Reading a minibinder interface on a DUF3224 protein

A leucine sits on a loop of the target, right where both contacting helices of a 93-residue minibinder reach it. The target is a DUF3224 domain-containing protein from a Verrucomicrobiota bacterium. Every structure and outcome here is computed, with no affinity measurement behind it.

Target sequence: MCMKTNYWFNRNRLLAPLRRSFCTFAIAGVSLSLPNAQAGKAEPASGGFNPCFHYAGLPRQAGENLIIRFNVTVTTTGTFTGSAIGTELDIVHLDGSITLHGTAFFTGSVGGRSGTLLLTYTGKGSAVTGHENLHFVGRQGTDGLAGLHTEGTIEGDLVPAVGECDVSGAGTYNGHILLTP

Starting binder: MDFMNLQSPAAFQFLILILIFLVDNLEPTAKRMERGEASGSAVTDSKLKFLKEMVEALQDFMDENPDKDFSDETKELLRKSKRLYRRIKKAKA

In silico complex, binder last:
């Protein structure tokens, strides 16, 4: 019943010029270590996260790539306690590898300080295993998070969908936070 | 099969879209390999493995849910993707 006519149409492609984030990832990851200008202390950050994905439009083929966009919401526990809302773009390659990037707006507490924080991330995954490895950075904090800088890694897996999510995940993050005056 | 709960319609649709993507992109190369116009490495082992895993995920789900009404289009996609796997494997040998 589902998919009778749609998969004939839905494999049509739209080209998405999203490679700029990939170049920024490579540069930012090397040259922008934690600043130490404020004599603040780097604190470890760790915890759990549970993303909820919804497809944002139709998946598109672009040559040998399948491009999928998501709206994402995330619940975090541990050092980051709160939620984030954002978008993600996944590129599924013909060998099942996935490259991805996203942006999320975090609201909650970080190390007991409340506010908002802009998170950006890039990563790799596998459509075969559902396992993903991400690297994130966070900046542009407000209120208690003003001047907070963070970076770290996420290890996660896709899991059976929970509630109204199209796709669900679960994982852990590890990194550091640094508060600059 | 490992991380997908294919009882979820969205997860099932994702699997179907991946299989269509694989068939559309691999079948022309498989034909060239069969005609001797491309080498056995034209479809890498990783690509063939990905096709195999996605075919097995759909086959296993359908075998485990005989009471579900799968569409004719889904059954045909499974048949076509299984045949494509065998064609590529033979052409690489």

That leucine is target L94. At the start, it meets binder F21 and N25 from helix 1, and K47 and F50 from helix 2. Each step below makes replacements in the best design so far, the incumbent, and is judged against it.

Step 1. What happens with F to L at position 14 and L to A at position 22, both in helix 1?

Prediction: The pair ranks far lower. Binder F14 rests against target Y55 and I68, which L14 only grazes, while position 22 stays at the fringe of target L94. The pose shifts, and binder F50 loses target V92. Neither replacement can be blamed alone.

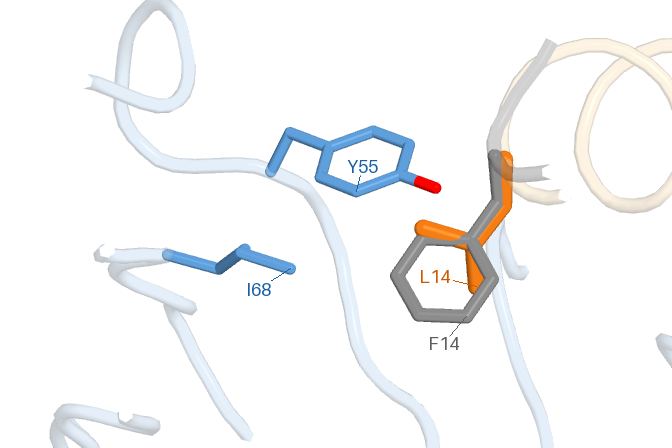
F to L at position 14 beside target Y55 and I68, with the old side chain gray, the new one orange and target residues blue. Here and below, any dashes link polar atoms that lie close in one sampled model; the text goes by what most predictions agree on, which may be fewer bonds.

Step 2. How does A to D at position 10, early in helix 1, fare?

Prediction: It is expected to reduce affinity sharply. Binder A10 lies at the edge of target Y55 and D166. The new aspartate also sits near target D166, so repulsion between like charges is a plausible cause. The binder moves, separating its F14 from target Y55 and its K47 from target D95.

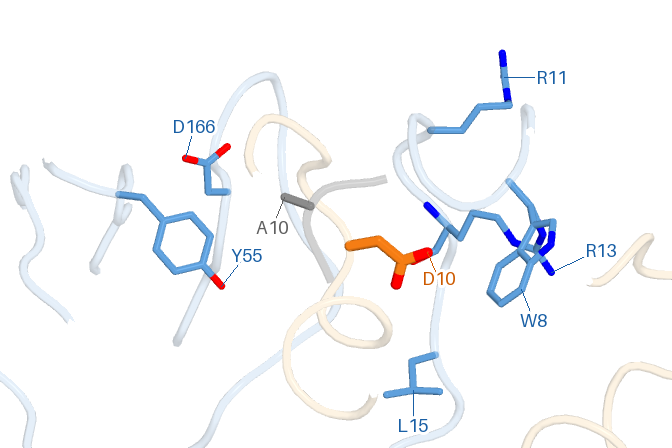
A to D at position 10, with target residues including W8, Y55 and D166.

Step 3. What about F to L at position 3, in the N-terminal loop, with Q to I at position 13, in helix 1?

Prediction: This variant ranks lower. Binder F3 leans on target L158, whereas L3 finds no lasting partner in the altered pose. Position 13 has no stable contact before or after. The lost ring is the likelier cause, though the pairing leaves that unproven.

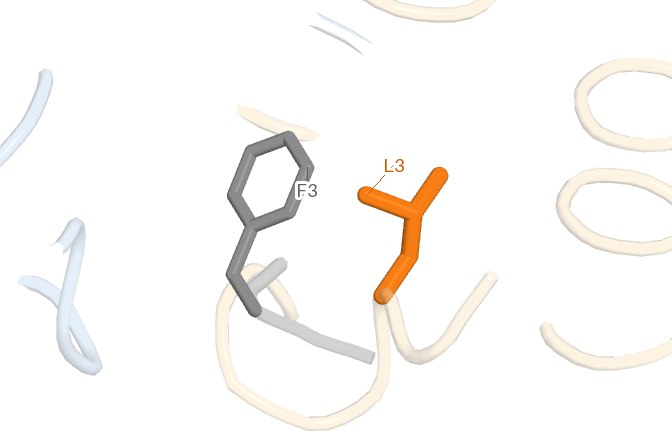
F to L at position 3, with the old binder overlaid on the new pose.

Step 4. What follows from F to H at position 21 and K to F at position 47, one in each contacting helix?

Prediction: They are predicted to impair binding severely. In the incumbent, F21 nestles among target Q61, E64, N65, L66 and L94, and binder K47 lies along target L94 and D95. The variant cannot be placed reliably on the target, so there are no new contacts to interpret. Histidine may be too polar for a spot lined by leucines.

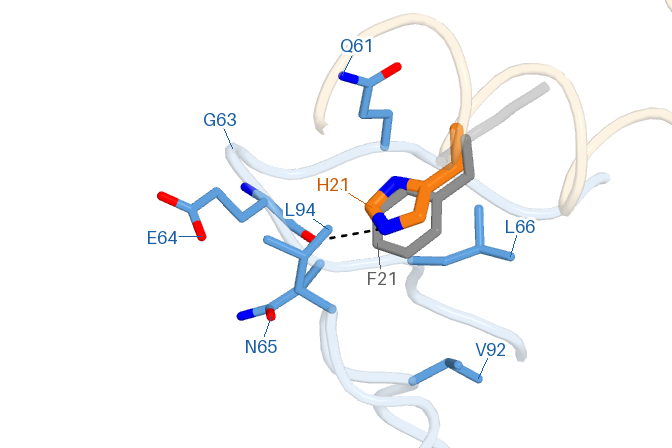
F to H at position 21, with target residues including Q61, L66 and L94.

Step 5. How do S to R at position 8, in the loop, and S to A at position 46, in helix 2, compare?

Prediction: The pair is predicted to improve binding, and both enter the incumbent. Binder S8 only brushes target D166, while the longer R8 hydrogen-bonds to the backbone of target G163. Binder A46 eases away from target D95, and binder A10 settles onto target Y55. Arginine's reach may explain the gain, but it is not tested alone.

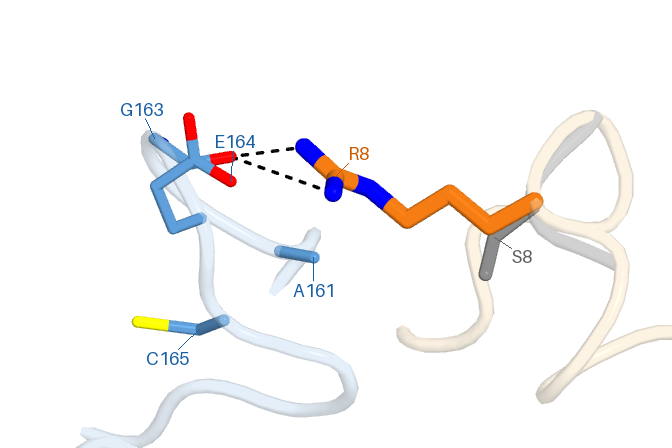
S to R at position 8 near target A161, G163, E164 and C165, with the old binder overlaid on the new pose.

Step 6. What comes of M to K at position 1 and D to K at position 2, at the tip of the chain?

Prediction: This design ranks higher, and both lysines are carried forward. K1 has no persistent partner and K2 only skims target P160 and A161, but the residues they replace also make little contact. The larger change is at binder N5, which now meets target A161 and hydrogen-bonds to the backbones of target C165 and D166. Some contacts go, including the bond from binder R8 to target G163. Added positive charge may help the loop settle beside target E164 and D166.

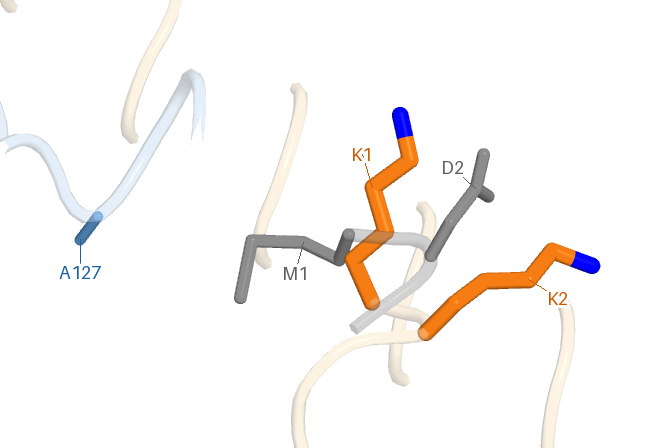
M to K at position 1 and D to K at position 2, with target A127.

Step 7. Where does N to H at position 5, in the same loop, land?

Prediction: It ranks far lower. Binder N5 holds target C165 and D166 through hydrogen bonds, while H5 keeps no regular contact. The pose changes, and binder F3 leaves target T129, G130 and L158. The compact amide seems to anchor the loop in a way the larger ring cannot.

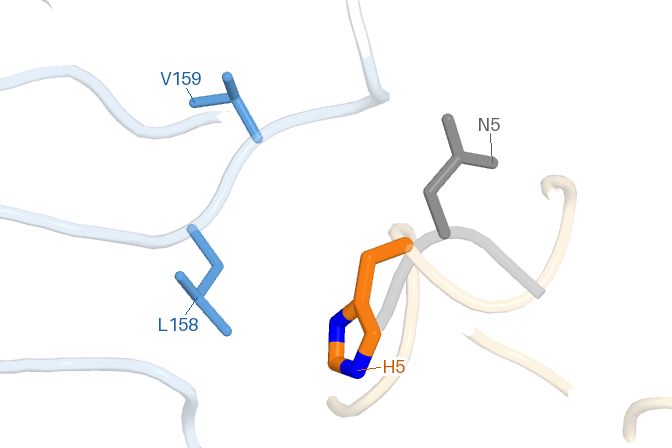
N to H at position 5 near target L158 and V159, with the old binder overlaid on the new pose.

Step 8. What does A to Y at position 11, in helix 1, do?

Prediction: It is expected to reduce affinity greatly. Binder A11 sits just within reach of target Y55 and D166, and Y11 finds no consistent partner. The repositioned binder gains a salt bridge from its K47 to target E64 but loses the N5 hydrogen bonds. Tyrosine probably needs more room than the original pose allows.

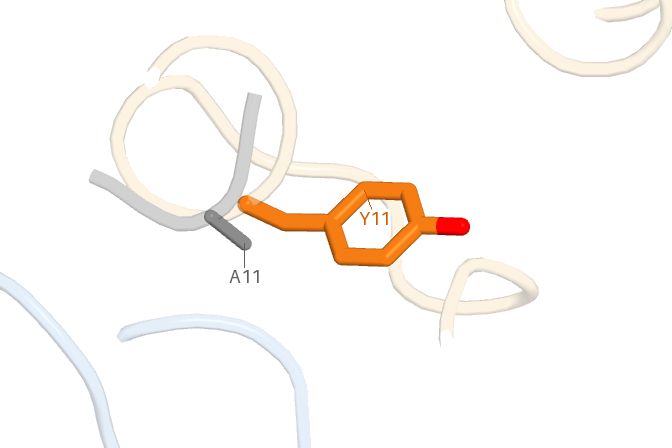
A to Y at position 11, with the old binder overlaid on the new pose.

Step 9. What if A to Y at position 11 comes with K to Y at position 47?

Prediction: The combination also ranks far lower. This time Y11 hydrogen-bonds to the backbones of target V159 and S168 and lies against target P160, A161 and V167. Binder Y47 keeps the lysine's neighbors, target L94 and D95. Yet the pose moves and binder N5 again loses its bonds, a cost the new contacts apparently do not repay.

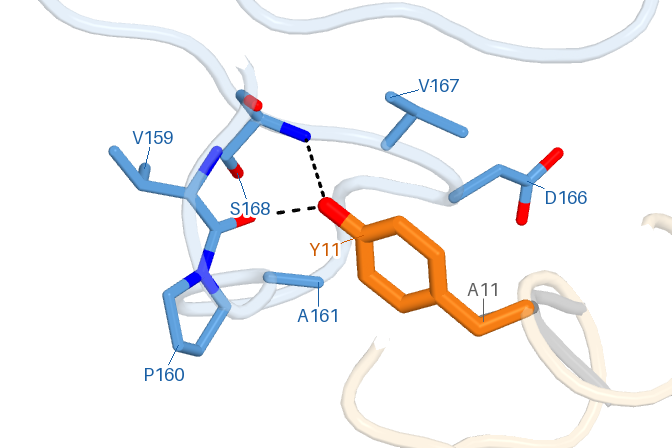
A to Y at position 11 among target residues including V159, P160 and S168, with the old binder overlaid on the new pose.

Step 10. How about A to E at position 11 with F to Y at position 50, in helix 2?

Prediction: Together they are predicted to impair binding heavily. E11 brings a negative charge near target D166, and the hydrogen bonds of binder N5 vanish as the pose shifts. Y50 retains most of the phenylalanine's contacts but loses target V92. The charge, the added hydroxyl or both could be responsible.

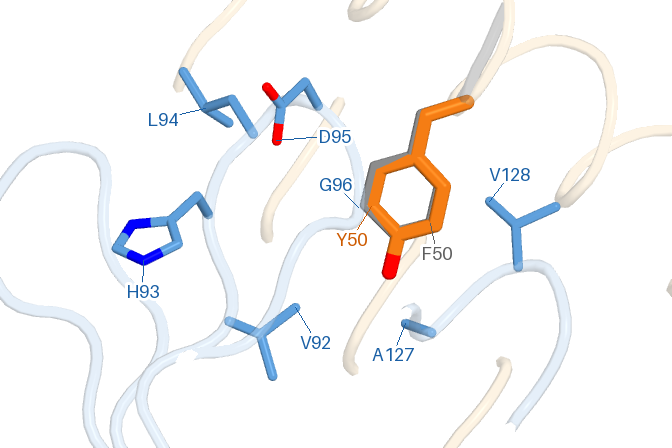
F to Y at position 50 beside target residues including V92, L94 and V128, with the old binder overlaid on the new pose.

Step 11. What is the effect of R to L at position 8 and L to F at position 26, in helix 1?

Prediction: The pair is expected to reduce affinity steeply. In the incumbent, R8 now bonds to the backbone of target E164 and forms a salt bridge with target D166. A leucine side chain can do neither, and L8 loses touch. Binder F26 sits more snugly on target L94 than L26 does, but the pose changes and binder F3 is dislodged. Extra hydrophobic contact does not appear to offset the loosened loop.

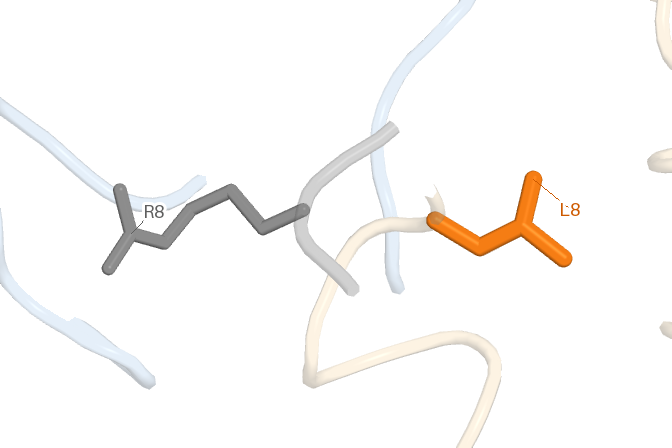
R to L at position 8, with the old binder overlaid on the new pose.

Step 12. How does F to A at position 14 fare?

Prediction: It is expected to enhance affinity and joins the incumbent. Binder F14 spans target Y55, L58, P59 and I68, of which A14 keeps Y55 and P59. Meanwhile binder A10, L17 and F21 gain contact with target Y55, L58 and H93, respectively. Removing the ring may let the whole helix seat more closely, which the still bulky leucine of step 1 might not allow.

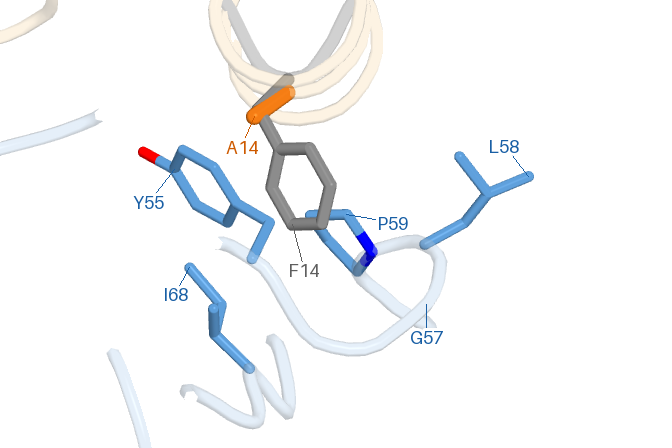
F to A at position 14, with target Y55, G57, L58, P59 and I68.

Step 13. What happens with A to G at position 14 and F to S at position 21?

Prediction: The variant ranks far lower. G14 scarcely reaches target Y55 and P59, and S21 keeps only target Q61 from the ring's broad footprint. The lost aromatic surface is a likely cause, although glycine may also weaken the helix.

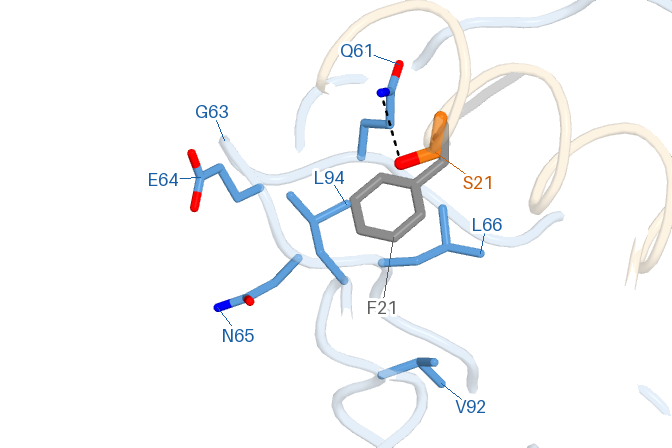
F to S at position 21, with target residues including Q61, L66 and L94.

Step 14. And A to G at position 11?

Prediction: It ranks about level, and the incumbent keeps its alanine. Binder A11 now rests on target D166, which G11 only grazes. Binder A10 loses target Y55 and binder A14 loses target P59, with little apparent cost. Being small seems to matter more at position 11 than any particular contact.

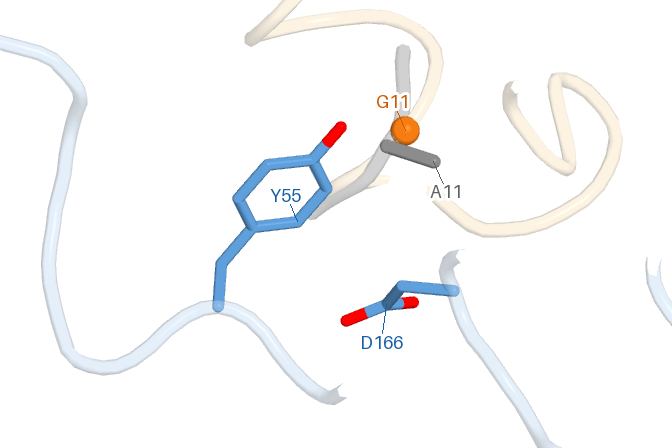
A to G at position 11, with target Y55 and D166.

Step 15. What do D to E at position 24, in helix 1, and F to P at position 50 bring?

Prediction: They are predicted to impair binding markedly. Either acid at position 24 makes only glancing contact with target Q61. Binder F50 covers target V92, L94, D95, G96, A127 and V128, while P50 keeps just V128 in a shifted pose. Proline removes the aromatic ring and tends to disrupt helices, making it the stronger suspect.

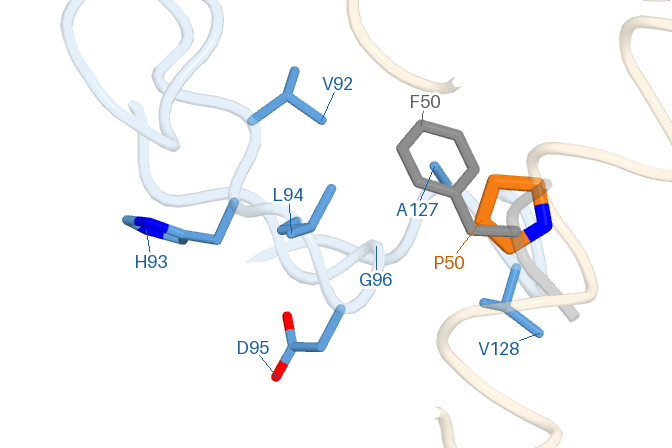
F to P at position 50, with target residues including V92, L94 and V128.

Step 16. Where do A to H at position 11 and E to M at position 53, in helix 2, land?

Prediction: The pair ranks lower. Position 11 trades target D166 for Y55, and M53 meets target V128 more fully than the glutamate does. But the binder shifts, its F3 leaves target T129 and G130, and its N5 loses the bond to target C165. Bulk at position 11 may again be unsettling the loop.

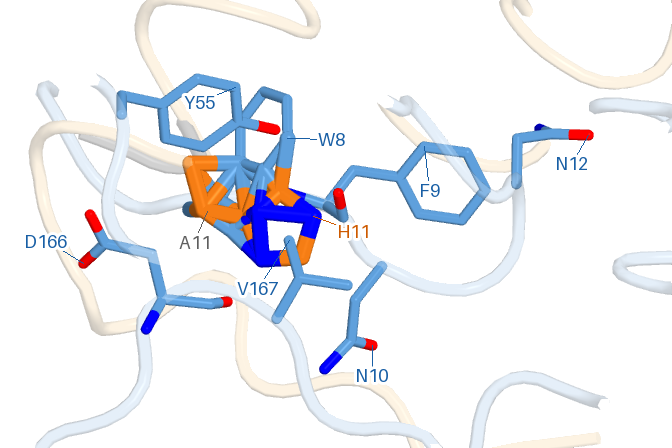
A to H at position 11 near target residues including Y55, D166 and V167, with the old binder overlaid on the new pose.

The best design overall comes from step 12 and carries the replacements K1, K2, R8, A14 and A46. It ranks far higher than the start, and its interface is predicted with confidence.

Final binder: KKFMNLQRPAAFQALILILIFLVDNLEPTAKRMERGEASGSAVTDAKLKFLKEMVEALQDFMDENPDKDFSDETKELLRKSKRLYRRIKKAKA

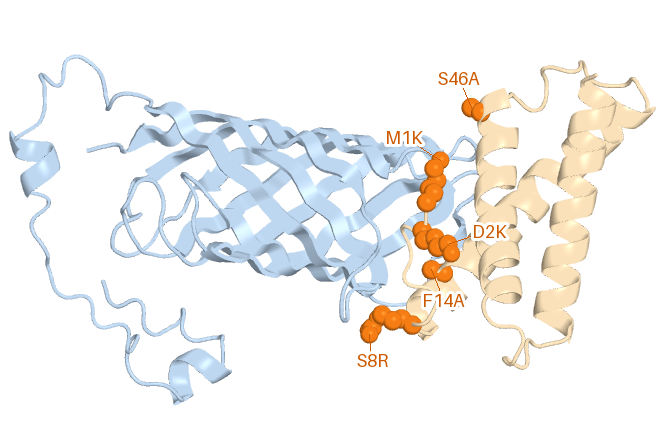
The final complex, with the target pale blue, the binder pale orange and side chains that differ from the start as orange spheres.

For this target, the predictions favor two phenylalanines flanking target L94: binder F21 toward target L66, and binder F50 toward target V92 and V128. Every variant that changes either ranks far lower, though each also carries a second replacement. In the binder's loop, they favor F3 against target L158, an asparagine at position 5 for hydrogen bonds to the target backbone, an arginine at position 8 beside target E164 and D166, and a positively charged tip.

Where helix 1 passes target Y55 and D166, they favor small side chains: alanine at positions 10 and 14, and alanine or glycine at position 11. They argue against acids near target D166, bulk at position 11, and new contacts that come at the price of displacing the binder's loop.